# A minibinder against a DUF4440 domain-containing protein

The target was a DUF4440 domain-containing protein from an Acidobacteriota bacterium.

Target sequence: MPRILSWRQRSRREYVGKENDRTQAGQGRCETHFSRTGAGCGVNPLSADKRFFNALIASDTQVLGRILTDDFILIDVMSGSEITKPAFLAAIGSGQVKFKAIEPADNRVRLYQTTAIITGRTQMNGRLGDAPFTSNSRYTHVFVSQQNEWRLATAQGTPIAATTG

Starting binder: DSEREELRREARELYQEMLLLYGLYQMATRSQGGNNAYSMSPRDKRAFERAFRRLERRYERIIRRLQ

A model of the two together, with the target as the first chain:
Amino acid sequence: MPRILSWRQRSRREYVGKENDRTQAGQGRCETHFSRTGAGCGVNPLSADKRFFNALIASDTQVLGRILTDDFILIDVMSGSEITKPAFLAAIGSGQVKFKAIEPADNRVRLYQTTAIITGRTQMNGRLGDAPFTSNSRYTHVFVSQQNEWRLATAQGTPIAATTG
Amino acid sequence: DSEREELRREARELYQEMLLLYGLYQMATRSQGGNNAYSMSPRDKRAFERAFRRLERRYERIIRRLQ
């Protein structure tokens, strides 16, 4: 039976002093990846990724519900647990987390027929309850094409240690 | 039966929601250790605990109904 007291006892600060790996300045230019296919910009995966981030900022669970596949899984970076679509939407709709800004960078899109894998970096600013937070992570999003829409099937992130002065 | 299956599903989803919020808390506290000029004040911690306790109580009610 999970309890907050048990959770708090295991919640120690797990940061290490310095992990300054700011890899790649890839910038994630759409035209580089999709113009090679000859099909217009073909940025539906990147556009879907932008819509996903914007829906998170808006706490728009209706839009999120259309973007996420029915069997969507988030791998929670801290617990390693699978978070399903209903639980993810409940968390976003609960008001307990609020994203103010999400700034993706260094995007790379790899397309495999009806599957697109996007890797990138984000800086996120927001509030957890009343507490502000900022976080940086490397992320992987796997999109699949269903009914001519790119839908997010899996998300996982790796936190990047903050840089101190 | 159908009601019990719904309660089990609700319990699983609620537990996953709690795990996600816990993960965000850990990320937020990790960022503070990096000299980000933010630390979770006692007030902010209490606010998070209240919100998390509401989820925990709801989870416990469902578990009792499944017994």

Every structure and binding outcome here was computed, and none was measured.

## The binder's first helix

In the first mutant, binder methionine 27 went to asparagine, and predicted binding improved. The methionine had rested against the target's Val77 and Met78, whereas the asparagine made a hydrogen bond to Ser137, on a target strand. A short amide may suit this spot because it gives the serine hydroxyl a partner. This became the best design so far.

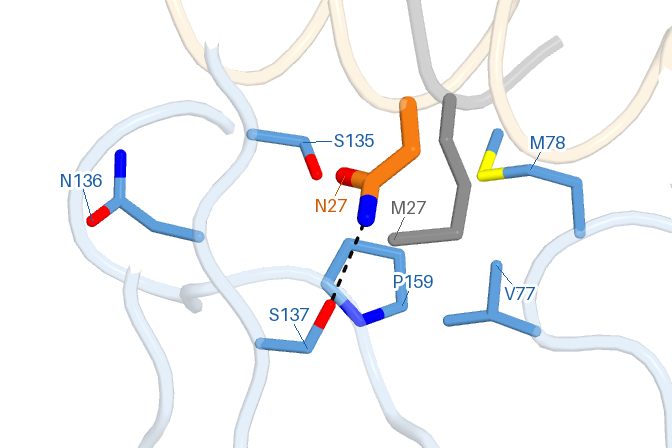
Methionine 27 to asparagine, with the old side chain in gray, the new one in orange, and target residues including Val77, Met78 and Ser137 in blue. Only one of the repeated predictions is pictured each time, with dashes for its possible hydrogen bonds; the discussion ignores those that don't recur across predictions.

Taken together, glutamate 13 to tyrosine and tyrosine 59 to methionine appeared neutral for predicted binding. Tyr13 lay against the target's Pro86 and Ala87, just as the glutamate had. On the second helix, Met59 grazed the target's Ser11, where the tyrosine had made no lasting contact. Neither replacement was kept.

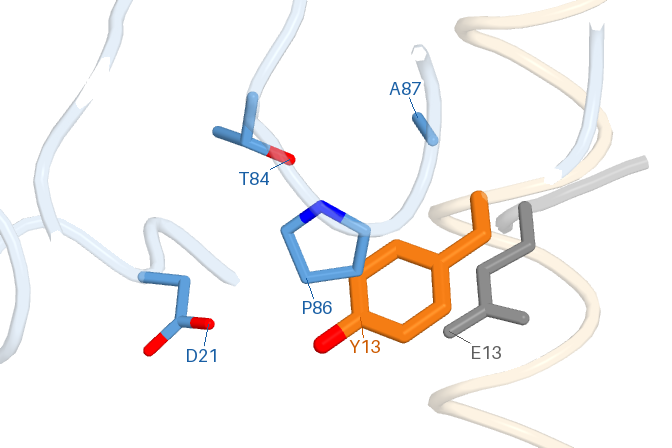
Glutamate 13 to tyrosine, near the target's Thr84, Pro86 and Ala87.

Next came glutamate 13 to aspartate with leucine 24 to asparagine, and the prediction was much weaker binding. This mutant could not be placed reliably on the target and was dropped. Glu13 had touched the target's Pro86 and Ala87, and Leu24 its Val97 and Leu128. A polar amide facing that second, hydrophobic pair is a plausible cause, but the two replacements were never separated.

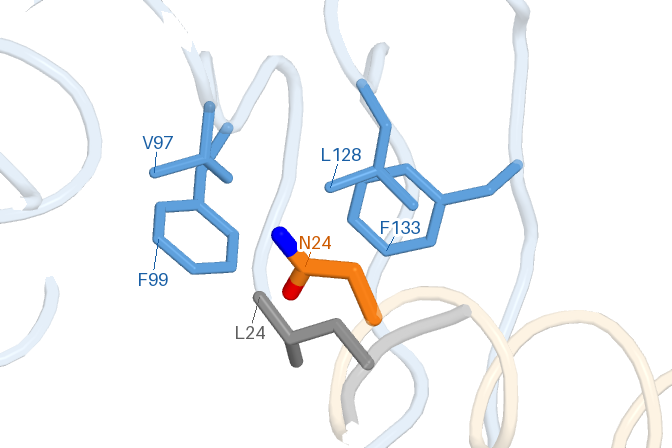
Leucine 24 to asparagine, overlaid on the earlier design's pose, with the target's Val97, Phe99, Leu128 and Phe133.

Predicted binding remained comparable after changing glutamate 17 to isoleucine. The glutamate had touched the target's Ala91 and hydrogen-bonded to its Ser94, while the isoleucine sat against Ala90 and Ala91 of that same helix. Trading a polar bond for nonpolar contact may have come out even, and Glu17 stayed.

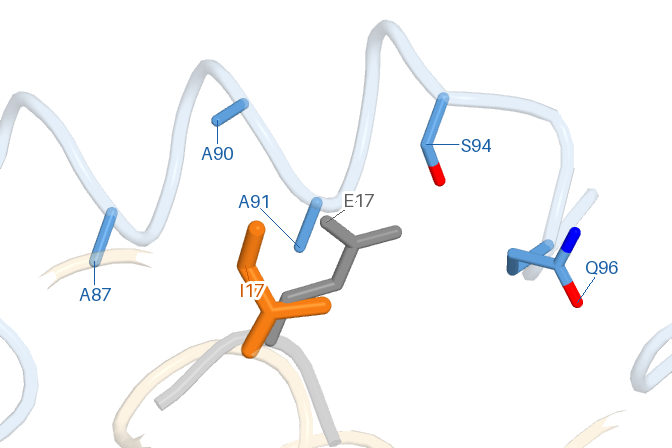
Glutamate 17 to isoleucine, beside the target's Ala90, Ala91 and Ser94.

## Around the target's Gln96 and the edges of the interface

Taken on its own, alanine 51 to methionine appeared to favor binding in the prediction. From the binder's second helix, the alanine had hardly reached Gln96 in a target loop. Methionine settled against it, which suggests that the longer, flexible side chain filled a gap. Met51 joined Asn27 in the best design so far.

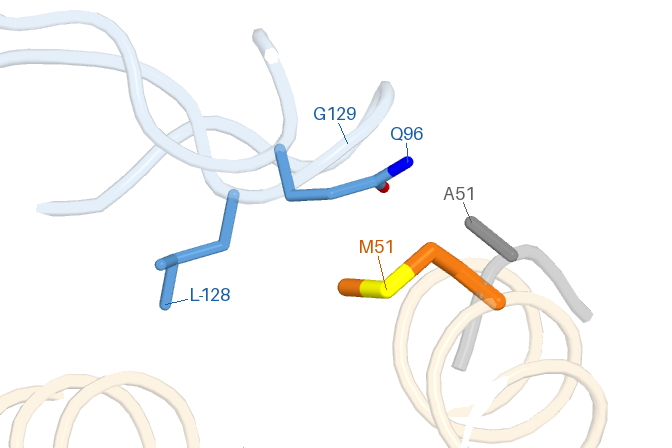
Alanine 51 to methionine, with the target's Gln96, Leu128 and Gly129.

For arginine 30 to leucine, the predicted call was no real change in binding. Both side chains, near the end of the first helix, leaned on the target's Met78 and Pro159, so the arginine's charge was probably unimportant there. The mutant added a backbone hydrogen bond to the target's Ala162 without evident benefit, and Arg30 was retained.

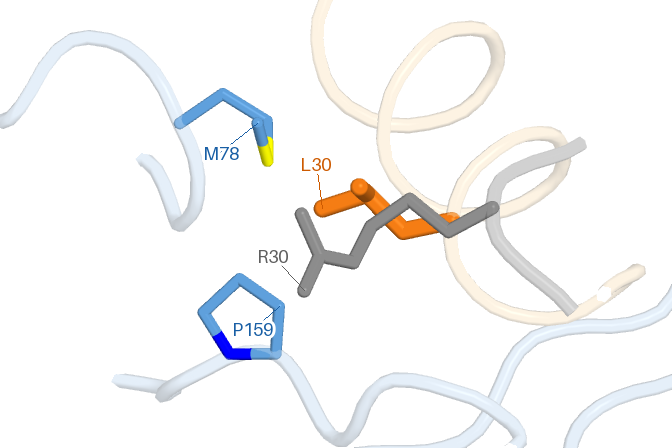
Arginine 30 to leucine, beside the target's Met78 and Pro159.

After arginine 12 went to phenylalanine, computed binding was much the same. The arginine, on the first helix, had touched the target's Val16, but the ring found no consistent partner. That contact seemed dispensable, and the mutant was set aside.

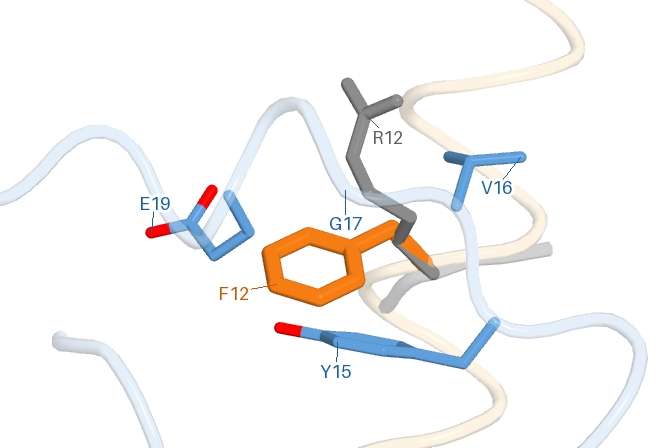
Arginine 12 to phenylalanine, near the target's Tyr15, Val16 and Glu19.

By itself, methionine 51 to asparagine was predicted to disfavor binding strongly. The asparagine only brushed the target's Gln96. Elsewhere, binder Asn27, Ala28 and Asp44 lost contact with the target's Ser135, Phe133 and Pro132, respectively, although other contacts formed. A short polar group apparently could not stand in for methionine's nonpolar reach, and the binder may have shifted as a result. Met51 stayed.

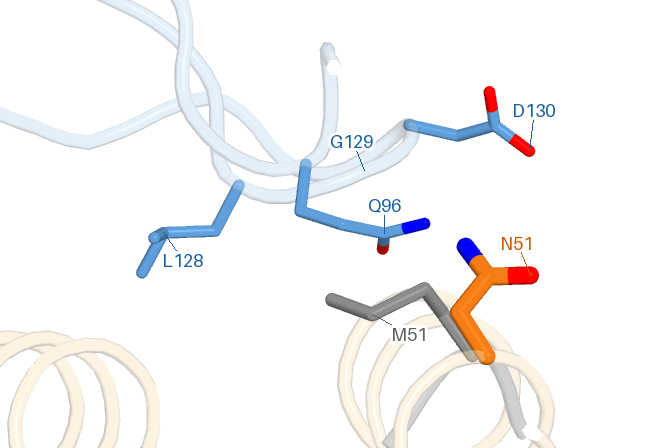
Methionine 51 to asparagine, with the target's Gln96, Leu128 and Asp130.

Then came glutamate 13 to methionine with glycine 33 to phenylalanine, which did essentially nothing to predicted binding. Met13 touched the target's Pro86 as the glutamate had, and position 33, in the binder's loop, had no stable contact with either residue in place. The added hydrophobic surface seemed to find nothing new to cover, and neither replacement was kept.

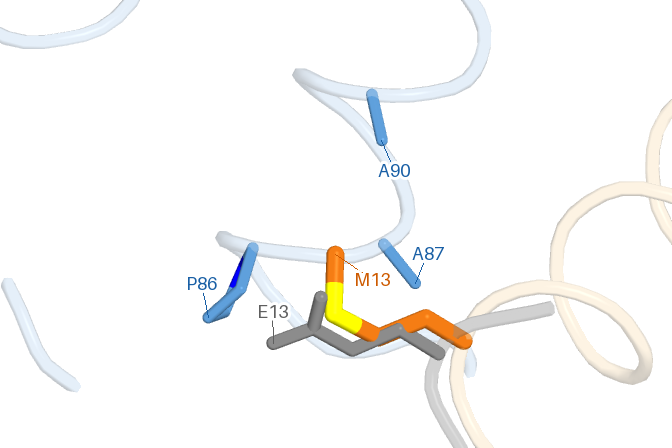
Glutamate 13 to methionine, near the target's Pro86, Ala87 and Ala90.

Modelled binding remained comparable when arginine 53 went to tyrosine. This second-helix arginine had been close to the target's Arg3, pairing two positive charges. Tyrosine removed that pairing but made no lasting contact of its own. Any repulsion was presumably mild, and Arg53 remained.

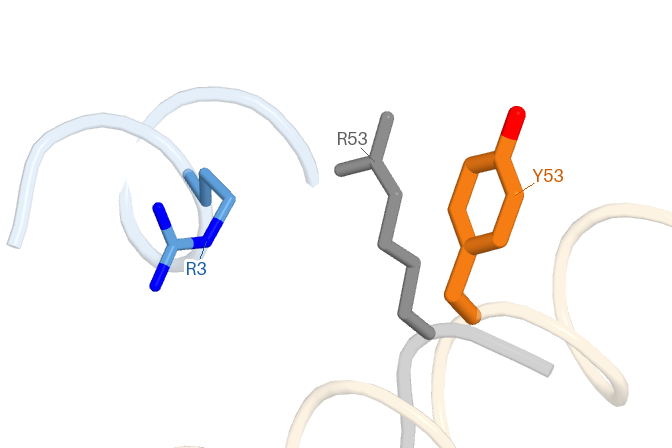
Arginine 53 to tyrosine, with the target's Arg3.

## The middle of the first helix

As a pair, leucine 21 to phenylalanine and glycine 34 to glutamine appeared to favor predicted binding. Leu21 had touched the target's Gln96 and Val97, and the larger ring kept both while reaching its Ala91 and Leu128. Binder Met51 also gained contact with that leucine, though Leu20 and Leu24 lost the target's Phe88 and Val97, respectively.

Position 34, in the binder's loop, had no steady partner before or after. Better filling of a hydrophobic patch by Phe21 is therefore the likelier explanation, but no mutant isolated it. Both replacements entered the best design so far.

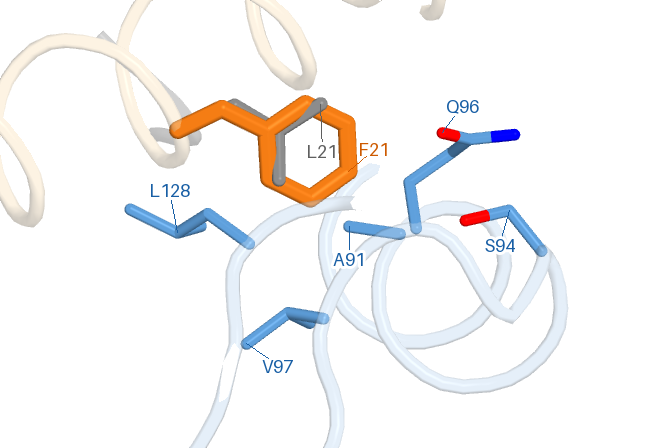
Leucine 21 to phenylalanine, among the target's Ala91, Gln96, Val97 and Leu128.

Glutamate 17 to isoleucine came up again on this new background, and the predicted call was unchanged binding. The isoleucine added the target's Ala87 to the Ala90 and Ala91 that glutamate already touched. Those small alanines may offer too shallow a surface to reward a more hydrophobic partner. Glu17 was kept.

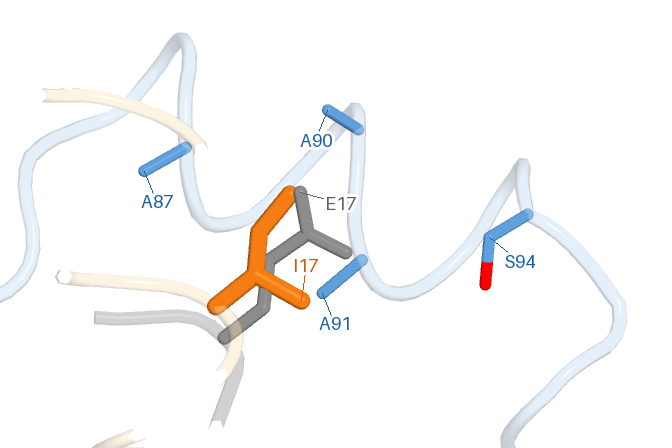
Glutamate 17 to isoleucine, alongside the target's Ala87, Ala90 and Ala91.

With glutamate 17 to isoleucine and leucine 19 to alanine combined, expected binding remained comparable. Ile17 again covered the three target alanines. Leu19 had rested on the target's Trp7, whereas Ala19 only skimmed that ring and the target's Asp76, Ser79 and Ser81. Since Ile17 alone had been neutral, the leucine's bulk seemed to matter little. Neither replacement was carried forward.

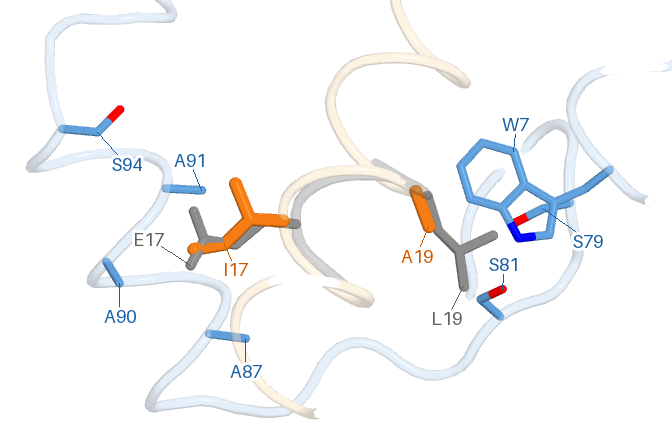
Glutamate 17 to isoleucine and leucine 19 to alanine, with target residues including Trp7, Ser81, Ala90 and Ala91.

Taken alone, leucine 19 to glutamine appeared binding-neutral in the prediction. It exchanged the contact with the target's Trp7 for a hydrogen bond to Ser81 on a target strand. With both an aromatic ring and polar groups nearby, this position seemed able to accept quite different side chains. Leu19 stayed.

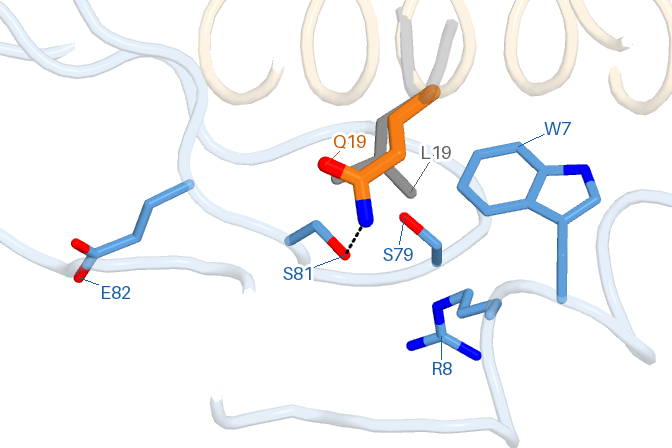
Leucine 19 to glutamine, near the target's Trp7, Ser79 and Ser81.

## Along the second helix

The next mutant took isoleucine 63 to valine, with no appreciable effect on predicted binding. The isoleucine had lain against the target's Glu14, and valine, one carbon smaller, scarcely reached it. This contact near the binder's end probably contributed little, and the replacement was not adopted.

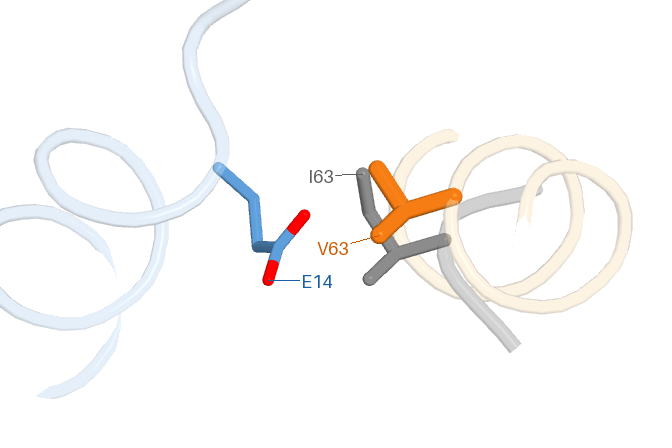
Isoleucine 63 to valine, beside the target's Glu14.

Computed binding stayed about level after arginine 54 went to lysine. The arginine had made only glancing contact with the target's Gln96, and lysine kept the charge but held no regular contact. There was apparently little to lose, and Arg54 remained.

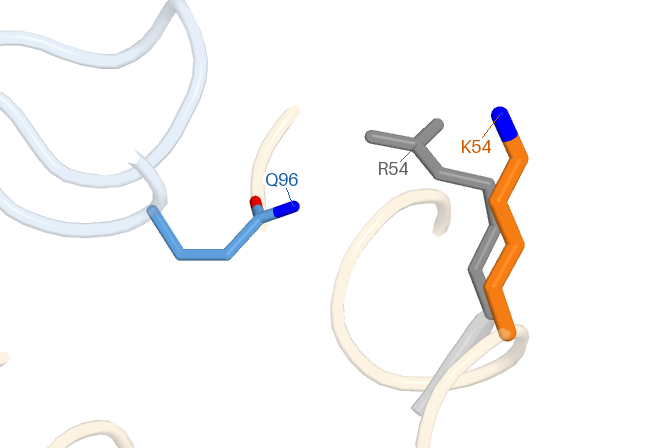
Arginine 54 to lysine, with the target's Gln96.

## Facing the target's strands and N-terminal helix

On its own, leucine 20 to serine was predicted to disfavor binding severely. From the middle of the first helix, Leu20 had pressed against Ile83 on a target strand. The mutant had no trustworthy bound arrangement, so its contacts could not be read. A small hydroxyl side chain would probably leave a gap against that hydrophobic surface and be costly to bury. Leu20 stayed.

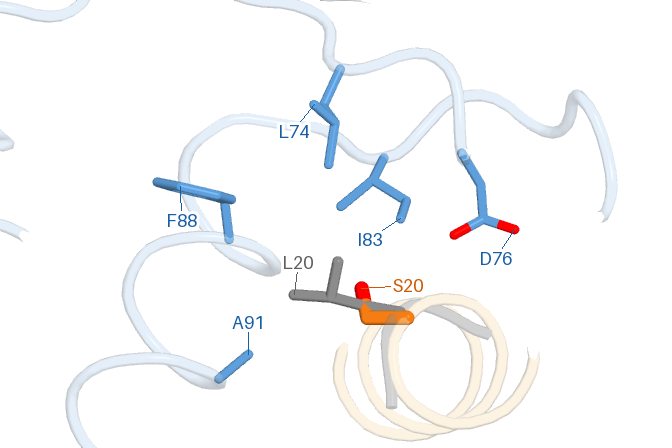
Leucine 20 to serine, overlaid on the earlier design's pose, with the target's Leu74, Ile83, Phe88 and Ala91.

For binder tyrosine 15 to arginine with glutamate 56 to glutamine, the predicted call was similar binding. The tyrosine had touched the target's Trp7, Ser11 and Tyr15, and the arginine held none of them. Position 56 moved from the target's Trp7 to its Ile4 and hydrogen-bonded to the backbone of its Arg3. Losses and gains may have cancelled, or both may have been minor. The pair was set aside.

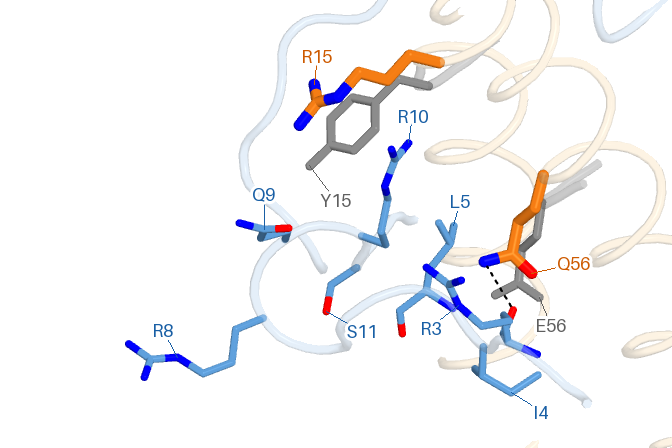
Tyrosine 15 to arginine and glutamate 56 to glutamine, with target residues including Arg3, Ile4 and Ser11.

After serine 2 to alanine and serine 31 to threonine, predicted binding remained comparable. These positions lay at opposite ends of the first helix, and position 2 had no stable target contact either way. Ser31 had grazed the target's Asn136, Ile160 and Ala162, while Thr31 hydrogen-bonded to the backbone of its Thr134. Binder Asn27 meanwhile lost contact with the target's Met78, perhaps offsetting the gain. Neither replacement was kept.

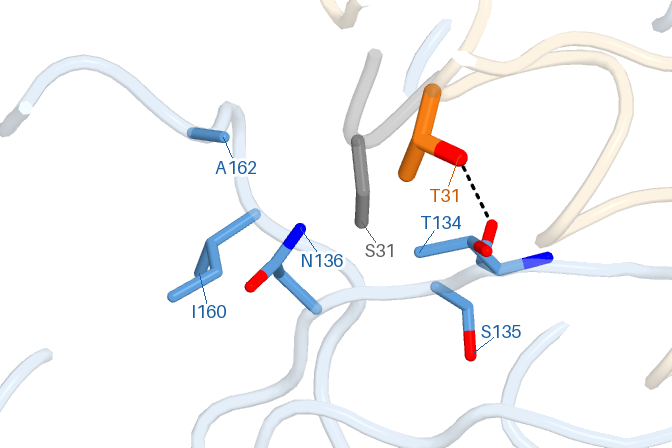
Serine 31 to threonine, near the target's Thr134, Asn136, Ile160 and Ala162.

## The whole interface

The best design overall carried methionine 27 to asparagine, alanine 51 to methionine, leucine 21 to phenylalanine and glycine 34 to glutamine. It was predicted to bind far better than the starting binder, with a confidently modelled interface.

Final binder: DSEREELRREARELYQEMLLFYGLYQNATRSQGQNNAYSMSPRDKRAFERMFRRLERRYERIIRRLQ

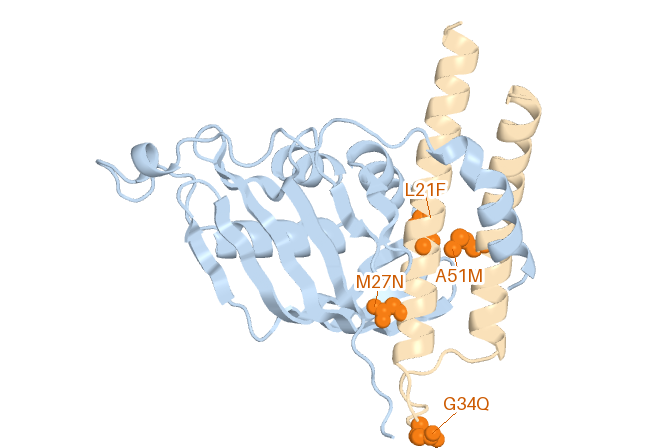
The final complex, with the target in pale blue, the binder in pale orange, and side chains that differ from the start as orange spheres.

So what did this target want from a binder? The predictions favored a hydrophobic center, with Leu20 against the target's Ile83, and Phe21, Leu24 and Met51 gathered around its Gln96, Val97 and Leu128. Position 51 did best with a long nonpolar side chain, while the evidence for positions 21 and 24 came only from paired replacements. Beside that center, the predictions favored a small amide at position 27 that could hydrogen-bond to the target's Ser137. Binder Gln16 hydrogen-bonded to the target's Thr84 in both the starting and final designs, but its importance was never tested.

Binder positions 12, 17, 19, 30, 53, 54 and 63 tolerated the replacements tried, and a new contact or hydrogen bond there brought no predicted gain. What the predictions argued against was a short polar side chain in the hydrophobic center, at position 20 or 51, and probably at 24 as well.